# What does a nanobody need to hold a DUF4222 domain-containing protein?

Target, a DUF4222 domain-containing protein: MFTLIQRGQIYTDSAGYPVKIIRSTDHSVFFKRMDGYPGRVCIRKFNNLFEHIDHREYHQILAETEQENHLKKLRAMQRR

Starting nanobody (the binder), numbered sequentially along the chain: QVQLVETGGGLVQPGGSLKLSCAASGSSVRIFDMGWYRQAPGKQRELVATMTRRGSTDSEDSVKGRFTISRDNAKNTVYLQMNSLKPEDTAVYYCNAIRSRFTGVSYWGQGTQVTVSS

Backbone model:
Amino acid sequence: MFTLIQRGQIYTDSAGYPVKIIRSTDHSVFFKRMDGYPGRVCIRKFNNLFEHIDHREYHQILAETEQENHLKKLRAMQRR
Amino acid sequence: QVQLVETGGGLVQPGGSLKLSCAASGSSVRIFDMGWYRQAPGKQRELVATMTRRGSTDSEDSVKGRFTISRDNAKNTVYLQMNSLKPEDTAVYYCNAIRSRFTGVSYWGQGTQVTVSS
């Protein structure tokens, strides 16, 4: 079964970590991680480990991440 | 907003069966790791059964062979089939969902009471 992997699509790995597709070739999928770093995996591994999500779900993950980062800052301040 | 609602609890005789449902809204269950937990009066909440987003399942020894977790992605619902119920299974049962393991954020339902009594 053929699935078209397109620039700008969001996928998550098995732990729910989001990546944004930059491009794909016959052999590899290139993406940008949520932390800004580039990444690459072979097509077979990508198809096995990544799941496509819509942009609403992506924004929910971003909101969860920002809330956790804020709590970490508050906890660090209290330990000072 | 991700929301989980459990239904299907009730009063049942020992040896009986119940099927619990956990209906999800706000996101698809297909991208979550799901779990069932229970809490009896005066005890800590304990894990009962899990299902990864890839479909792999597991259950605790005390319920193994009696309880089965399953999922219907089209209905956005996760189930717990409970067979051969015992009085010690009496508890409030909670559905739990984790989308992003790296954030530590999880979602819980309000729970459904299961009472196993003569």

The structures and binding effects described here are plausible, but all of them are computed predictions, not measurements.

## 1. Ser28 and Thr103

What do serine 28 to leucine and threonine 103 to proline do together? In the starting design, Ser28 (CDR1) only grazes the target's Glu57, while Thr103 (CDR3) packs against its Thr65.

The mutant is far less likely to bind, by the model, which finds no placement it trusts and so no new contacts to read. Proline's rigidity may disturb the CDR3 loop, but the pair doesn't separate the two changes.

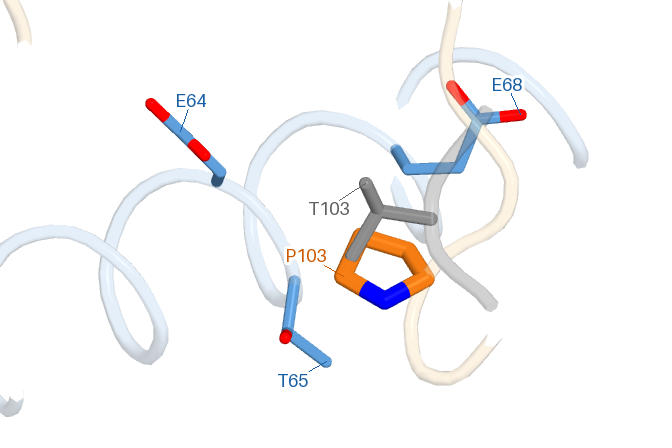
Threonine 103 to proline near the target's Glu64, Thr65 and Glu68 (old side chain gray, new one orange, target blue). In every panel, a dashed line is a polar contact in that particular model; the description keeps to bonds found in a majority of the models.

## 2. Ser100 and Tyr107

Can CDR3 take serine 100 to glutamine along with tyrosine 107 to arginine? Ser100 lies lightly against the target's Ala15, Gly16, Ile61 and Glu64. Tyr107 hydrogen-bonds to Glu64 and packs on it.

This mutant is predicted to impair binding severely, with no reliable pose. Arginine could pair with Glu64 by charge but lacks tyrosine's aromatic ring, which may matter here; glutamine's share is unknown.

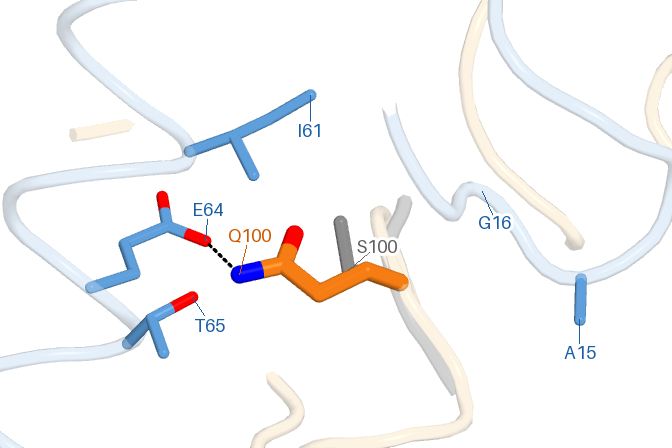
Serine 100 to glutamine beside the target's Ala15, Gly16, Ile61, Glu64 and Thr65.

## 3. Arg99 and Val105

What if two CDR3 residues turn to other hydrophobic ones, arginine 99 to methionine and valine 105 to isoleucine? Arg99 forms a salt bridge with the target's Glu64, hydrogen-bonds to Gln60 and packs on Gln60 and Ile61. Val105 packs on Glu64.

By the model, the complex is strongly destabilized, and no dependable pose emerges. Methionine has no charge to offer Glu64, a likely part of the loss, though isoleucine may contribute.

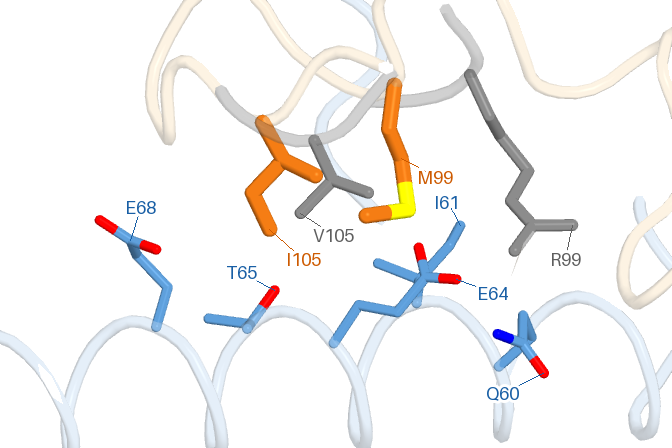
Arginine 99 to methionine and valine 105 to isoleucine, with the target's Gln60, Ile61, Glu64, Thr65 and Glu68.

## 4. Phe102

Would a charge serve better than a ring, phenylalanine 102 to glutamate? Phe102, in CDR3, packs on the target's Gly16, Tyr17, Pro18 and Met34.

The mutant is less likely to bind, by the model. Glu102 gains a salt bridge with the target's Arg33 and still packs on Tyr17, but it sits close to Asp13 and Asp35. Repulsion between these like charges may outweigh the gain.

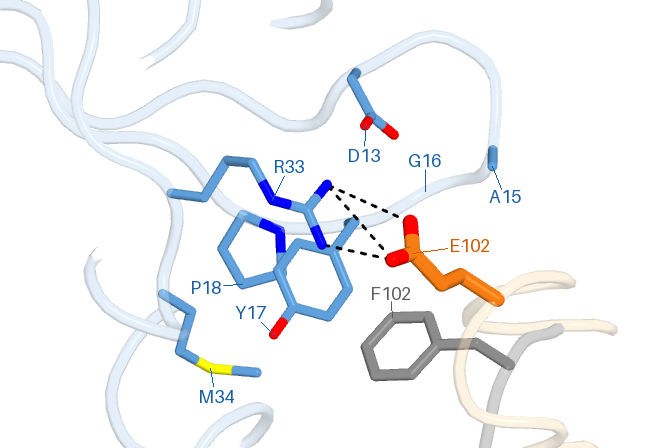
Phenylalanine 102 to glutamate among the target's Asp13, Ala15, Gly16, Tyr17, Pro18, Arg33 and Met34.

## 5. Ile31 and Arg54

How does the design respond to isoleucine 31 to phenylalanine with arginine 54 to serine? Ile31 (CDR1) packs on the target's Ile53 and Glu57. The side chain of Arg54 (CDR2) hydrogen-bonds to the backbone of Asn48, and it packs on Leu49.

It is predicted to impair binding greatly, and the model commits to no pose. Phenylalanine may be too bulky for Ile31's place, but serine also gives up arginine's reach, and the two effects can't be told apart.

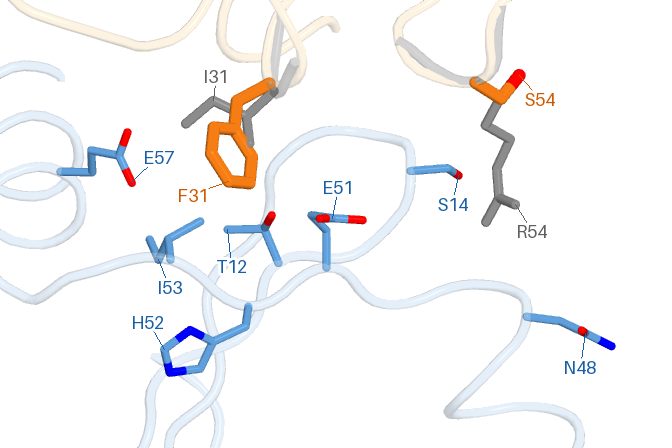
Isoleucine 31 to phenylalanine and arginine 54 to serine, laid onto the earlier design's pose, near the target's Thr12, Ser14, Asn48, Glu51, His52, Ile53 and Glu57.

## 6. Ile31

And a gentler change at the same CDR1 position, isoleucine 31 to leucine? The old residue packs on the target's Ile53 and Glu57.

Predicted binding stays about the same, so the change is not kept. Leu31 holds both contacts and adds Glu51. Elsewhere, Arg53 loses its contacts with Ser14, while Thr103's backbone gains a hydrogen bond to Lys72. Leucine is the same size as isoleucine and equally hydrophobic, which probably explains the tolerance.

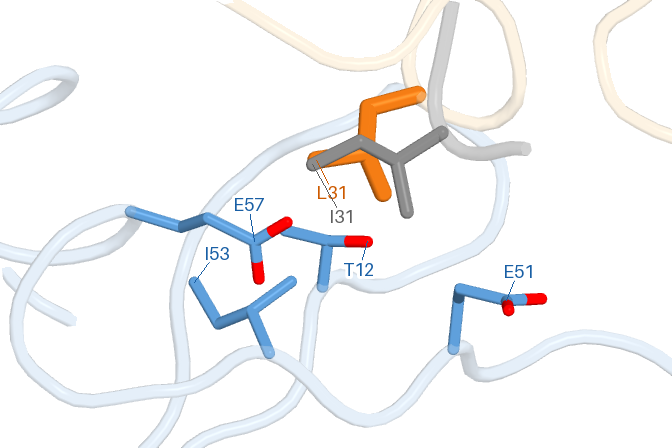
Isoleucine 31 to leucine beside the target's Thr12, Glu51, Ile53 and Glu57.

## 7. Ile31 and Phe102

What if isoleucine 31 to leucine and phenylalanine 102 to glutamate are made together? In the best design so far, still the starting one, Ile31 packs on the target's Ile53 and Glu57, and Phe102 on Gly16, Tyr17, Pro18 and Met34.

The pair is predicted to improve binding, and both changes are carried forward. Leu31 adds Glu51; Glu102 pairs with Arg33 and packs on Tyr17, with only Asp13 now close as a like charge. Neither change helps alone, and the contacts don't fully explain why the pair does.

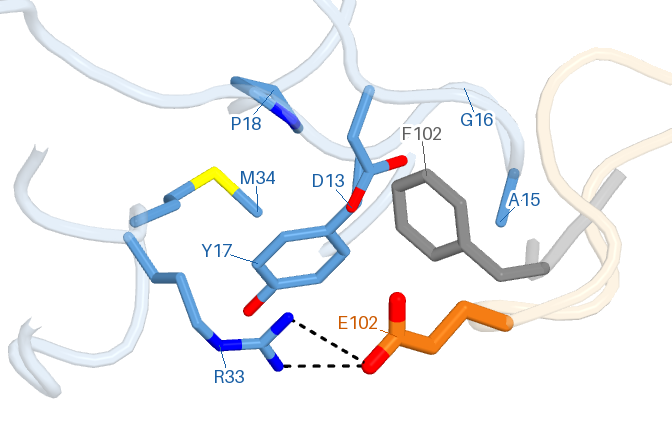
Phenylalanine 102 to glutamate with the target's Asp13, Ala15, Gly16, Tyr17, Pro18, Arg33 and Met34.

## 8. Arg101 and Glu102

Can the CDR3 tip accept arginine 101 to lysine plus glutamate 102 to leucine? Arg101 has only light contact with the target's Ala15 at this stage. Glu102 bridges to Arg33 and packs on Tyr17, near Asp13.

The model expects a less stable complex. Lys101 finds no lasting contact, and Leu102 packs on Ala15 instead. Losing the charge that pairs with Arg33 probably hurts, though lysine may share the blame.

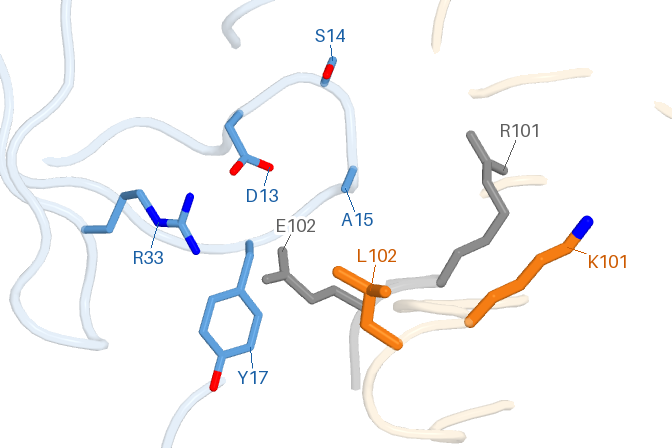
Arginine 101 to lysine and glutamate 102 to leucine near the target's Asp13, Ser14, Ala15, Tyr17 and Arg33.

## 9. Arg101 and Gly104

Is there room for arginine 101 to leucine and glycine 104 to glutamine? Both CDR3 residues touch the target only faintly, Arg101 at Ala15 and Gly104 at Glu68.

By the model, this mutant is far less likely to bind, with no pose worth trusting. Glutamine puts a side chain where glycine has none, which may crowd the loop; leucine's part stays open.

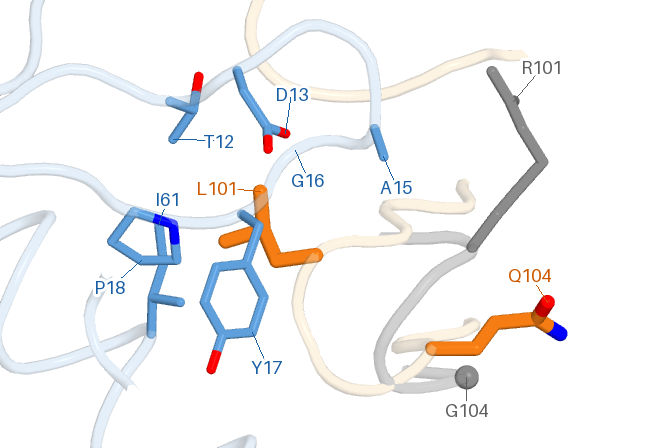
Arginine 101 to leucine and glycine 104 to glutamine, laid onto the earlier design's pose, near the target's Thr12, Asp13, Ala15, Gly16, Tyr17, Pro18 and Ile61.

## 10. Ser100

What does a slightly larger polar residue do in CDR3, serine 100 to asparagine? The side chain of Ser100 hydrogen-bonds to the backbone of the target's Ala15, and it packs on Gly16.

The change is predicted to stabilize the complex, and it is kept. Asn100 gives up that hydrogen bond but packs on both Gly16 and Tyr17, while Arg101's side chain gains a hydrogen bond to the backbone of Ser14. The extra size probably helps it reach Tyr17.

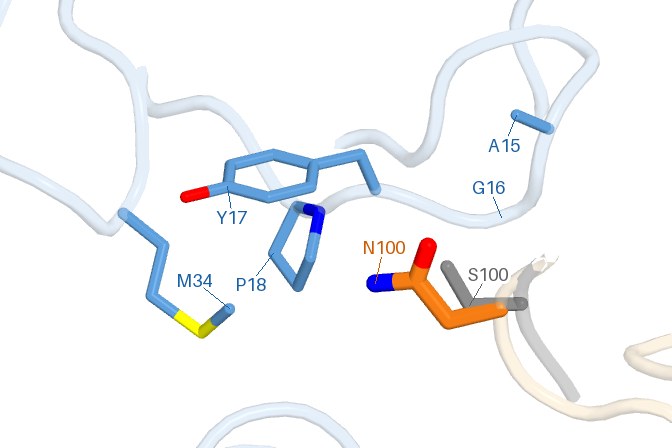
Serine 100 to asparagine beside the target's Ala15, Gly16, Tyr17, Pro18 and Met34.

## 11. Ser27 and Arg53

Do lightly placed residues matter, as in serine 27 to methionine with arginine 53 to glycine? Ser27 (CDR1) brushes the target's Gln60, and Arg53 (CDR2) brushes Ser14, Ala15 and Gly16.

Binding is predicted to suffer badly, with no convincing pose. Such faint contacts don't explain so large a loss, and the two changes can't be separated.

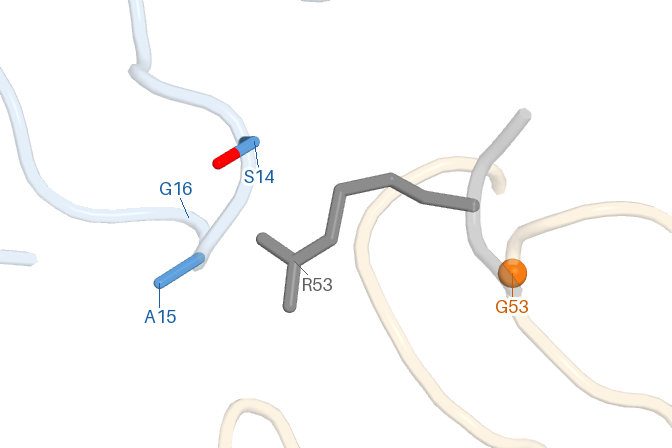
Arginine 53 to glycine near the target's Ser14, Ala15 and Gly16.

## 12. Gly26 and Arg54

What follows from glycine 26 to glutamine and arginine 54 to serine? Gly26 (CDR1) uses its backbone to hydrogen-bond to the target's Gln60. Arg54 (CDR2) forms a salt bridge with Glu51, and its side chain hydrogen-bonds to the backbone of Asn48.

The mutant is more likely to bind, by the model, and both changes are carried forward. Gln26 keeps the same backbone bond, while Ser54 merely skims Asn48 and Leu49. The contacts don't account for the gain, nor do they say which change brings it.

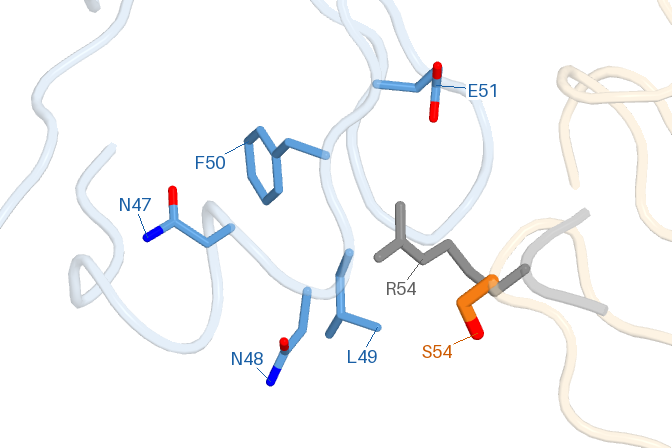
Arginine 54 to serine with the target's Asn47, Asn48, Leu49, Phe50 and Glu51.

## 13. Asn100 and Val105

Does more size help in CDR3, with asparagine 100 to tyrosine and valine 105 to glutamine? Asn100 packs on the target's Gly16 and Tyr17, Val105 on Glu64 and Glu68.

It is predicted to destabilize the complex strongly. Tyr100 keeps its two contacts and adds a hydrogen bond to Thr65, but Gln105 drops Glu64, and Glu102 no longer packs on Tyr17. The bulky ring may push its neighbors aside, though glutamine could also be at fault.

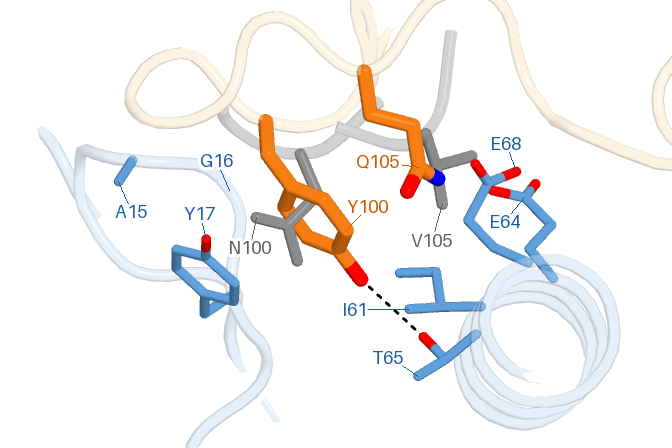
Asparagine 100 to tyrosine and valine 105 to glutamine among the target's Ala15, Gly16, Tyr17, Ile61, Glu64, Thr65 and Glu68.

## 14. Asn100

And with no side chain at all, asparagine 100 to glycine? Asn100 packs on the target's Gly16 and Tyr17.

This single change is predicted to impair binding drastically, and no firm pose remains. Glycine has no side chain to fill that space, the likeliest reason.

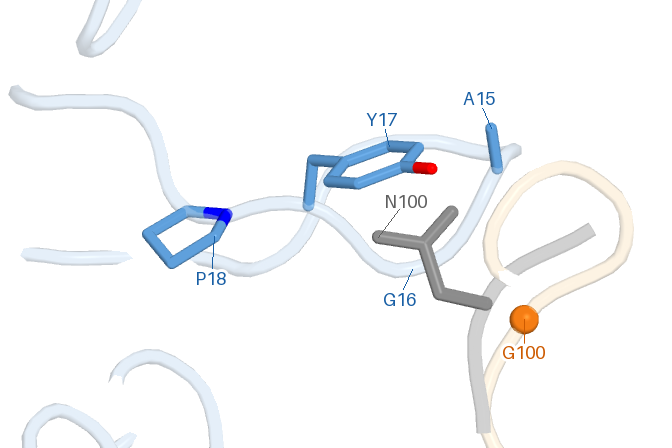
Asparagine 100 to glycine beside the target's Ala15, Gly16, Tyr17 and Pro18.

## 15. Arg53 and Val105

How do arginine 53 to tryptophan and valine 105 to asparagine fare? Arg53 (CDR2) lightly meets the target's Asp13, Ser14, Ala15 and Gly16; Val105 (CDR3) packs on Glu64 and Glu68.

The mutant is far less likely to bind, by the model, and its pose can't be relied on. Tryptophan loses the positive charge near Asp13, which may count, but asparagine is an equal suspect.

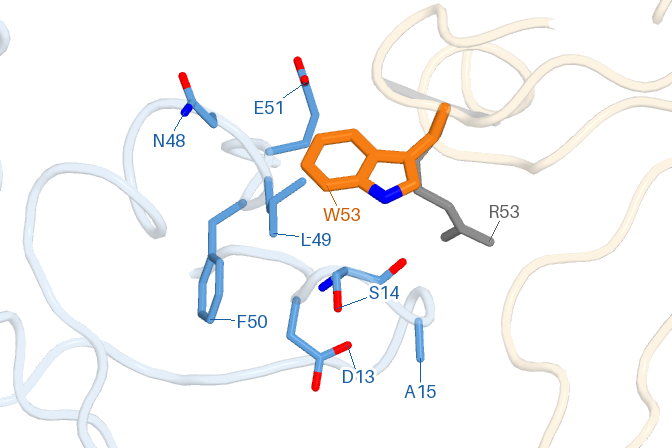
Arginine 53 to tryptophan, laid onto the earlier design's pose, near the target's Asp13, Ser14, Ala15, Asn48, Leu49, Phe50 and Glu51.

## 16. Ser54 and Val105

Can two rings add grip, serine 54 to tyrosine and valine 105 to tyrosine? Ser54 (CDR2) just reaches the target's Asn48 and Leu49, while Val105 packs on Glu64 and Glu68.

Binding is predicted to fall sharply, even with new contacts. Tyr54's side chain hydrogen-bonds to the backbone of Ser14 and Leu49; Tyr105 packs on Glu68 and Leu71. Yet Leu31 loses Glu57, Asn100 loses Gly16 and Thr103 loses Tyr17, perhaps because the added bulk shifts the binder.

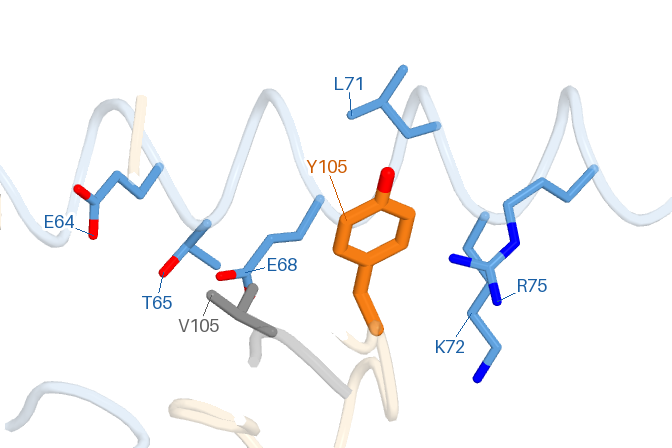
Valine 105 to tyrosine with the target's Glu64, Thr65, Glu68, Leu71, Lys72 and Arg75.

## 17. Arg99 and Tyr107

Will other basic residues do, with arginine 99 to histidine and tyrosine 107 to lysine? Both old CDR3 residues meet the target's Glu64, Arg99 through a salt bridge and Tyr107 through a hydrogen bond and packing. Arg99 also packs on Ile61.

The complex is predicted to be greatly destabilized, without a credible pose. Histidine is shorter and usually mostly neutral, so it probably pairs less well with Glu64, but lysine's effect is mixed in.

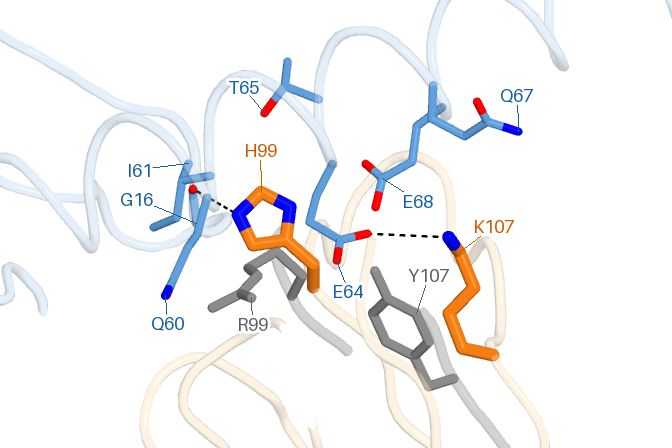
Arginine 99 to histidine and tyrosine 107 to lysine near the target's Gly16, Gln60, Ile61, Glu64, Thr65, Gln67 and Glu68.

## 18. Thr103

What does a negative charge do in CDR3, threonine 103 to aspartate? Thr103 packs on the target's Tyr17, and its backbone hydrogen-bonds to Lys72.

By the model, this change alone makes binding far less likely, and no pose stands out. The contacts don't settle why: aspartate might be expected to suit Lys72, but the negative Glu68 is also nearby.

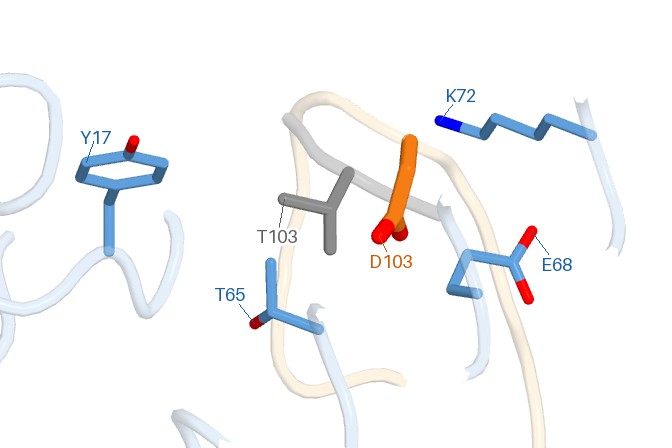
Threonine 103 to aspartate, laid onto the earlier design's pose, near the target's Tyr17, Thr65, Glu68 and Lys72.

## 19. Glu102 and Val105

Would leucine serve at two CDR3 positions, glutamate 102 to leucine and valine 105 to leucine? Glu102 bridges to the target's Arg33 and packs on Tyr17, close to Asp13. Val105 packs on Glu64 and Glu68.

The pair is predicted to impair binding. Leu105 keeps both contacts and Leu102 packs on Ala15 and Tyr17, but the bridge to Arg33 is gone, a probable cause, and Thr103 loses Tyr17.

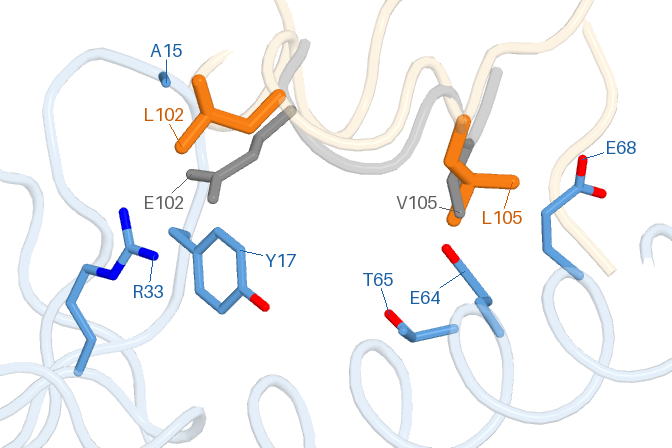
Glutamate 102 to leucine and valine 105 to leucine with the target's Ala15, Tyr17, Arg33, Glu64, Thr65 and Glu68.

## Which design comes out best?

The mutant from question 12 remains the best, far more likely to bind than the starting design, by the model. It carries glutamine 26, leucine 31, serine 54, asparagine 100 and glutamate 102.

Final design: QVQLVETGGGLVQPGGSLKLSCAASQSSVRLFDMGWYRQAPGKQRELVATMTRSGSTDSEDSVKGRFTISRDNAKNTVYLQMNSLKPEDTAVYYCNAIRNRETGVSYWGQGTQVTVSS

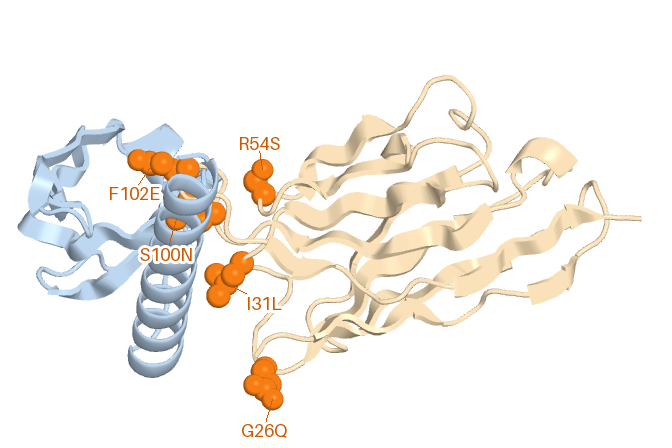
The whole final complex, target pale blue and binder pale orange, with the side chains that differ from the start as orange spheres.

## What does this target want from a binder?

The predictions favor a CDR3 that does most of the work, with CDR1 in support. On the target's acidic helix, Glu64 is met by Arg99 and Tyr107. A long, positively charged residue at 99 and an aromatic one with a hydroxyl at 107 look best, although their replacements were only tried in pairs. Valine at 105 packs on Glu64 and Glu68; every mutant that changes it does worse, but always alongside another change.

Against the target's Gly16 and Tyr17, position 100 wants a mid-sized polar side chain: asparagine beats serine, and glycine fails by itself. Glutamine and tyrosine also fail there, each with a partner change. At 102, glutamate can pair with the target's Arg33, but it is favored only together with leucine 31, and Asp13 lies close by. Leucine at 102 does worse in both pairs tried. Threonine suits 103, where aspartate alone is badly predicted and proline fails in a pair. Arginine at 101 is best kept, with the same doubt about pairs.

In CDR1, Leu31 packs on the target's Glu51, Ile53 and Glu57, while Arg30, never changed here, forms salt bridges with Glu51 and Glu57. In CDR2, serine at 54 is acceptable beside glutamine 26, and Arg53 is safer left alone.

What to avoid, then, is losing the positive charge facing Glu64, emptying position 100, or adding bulk in the hope of more contacts: a mutant can gain several and still be predicted to bind far worse.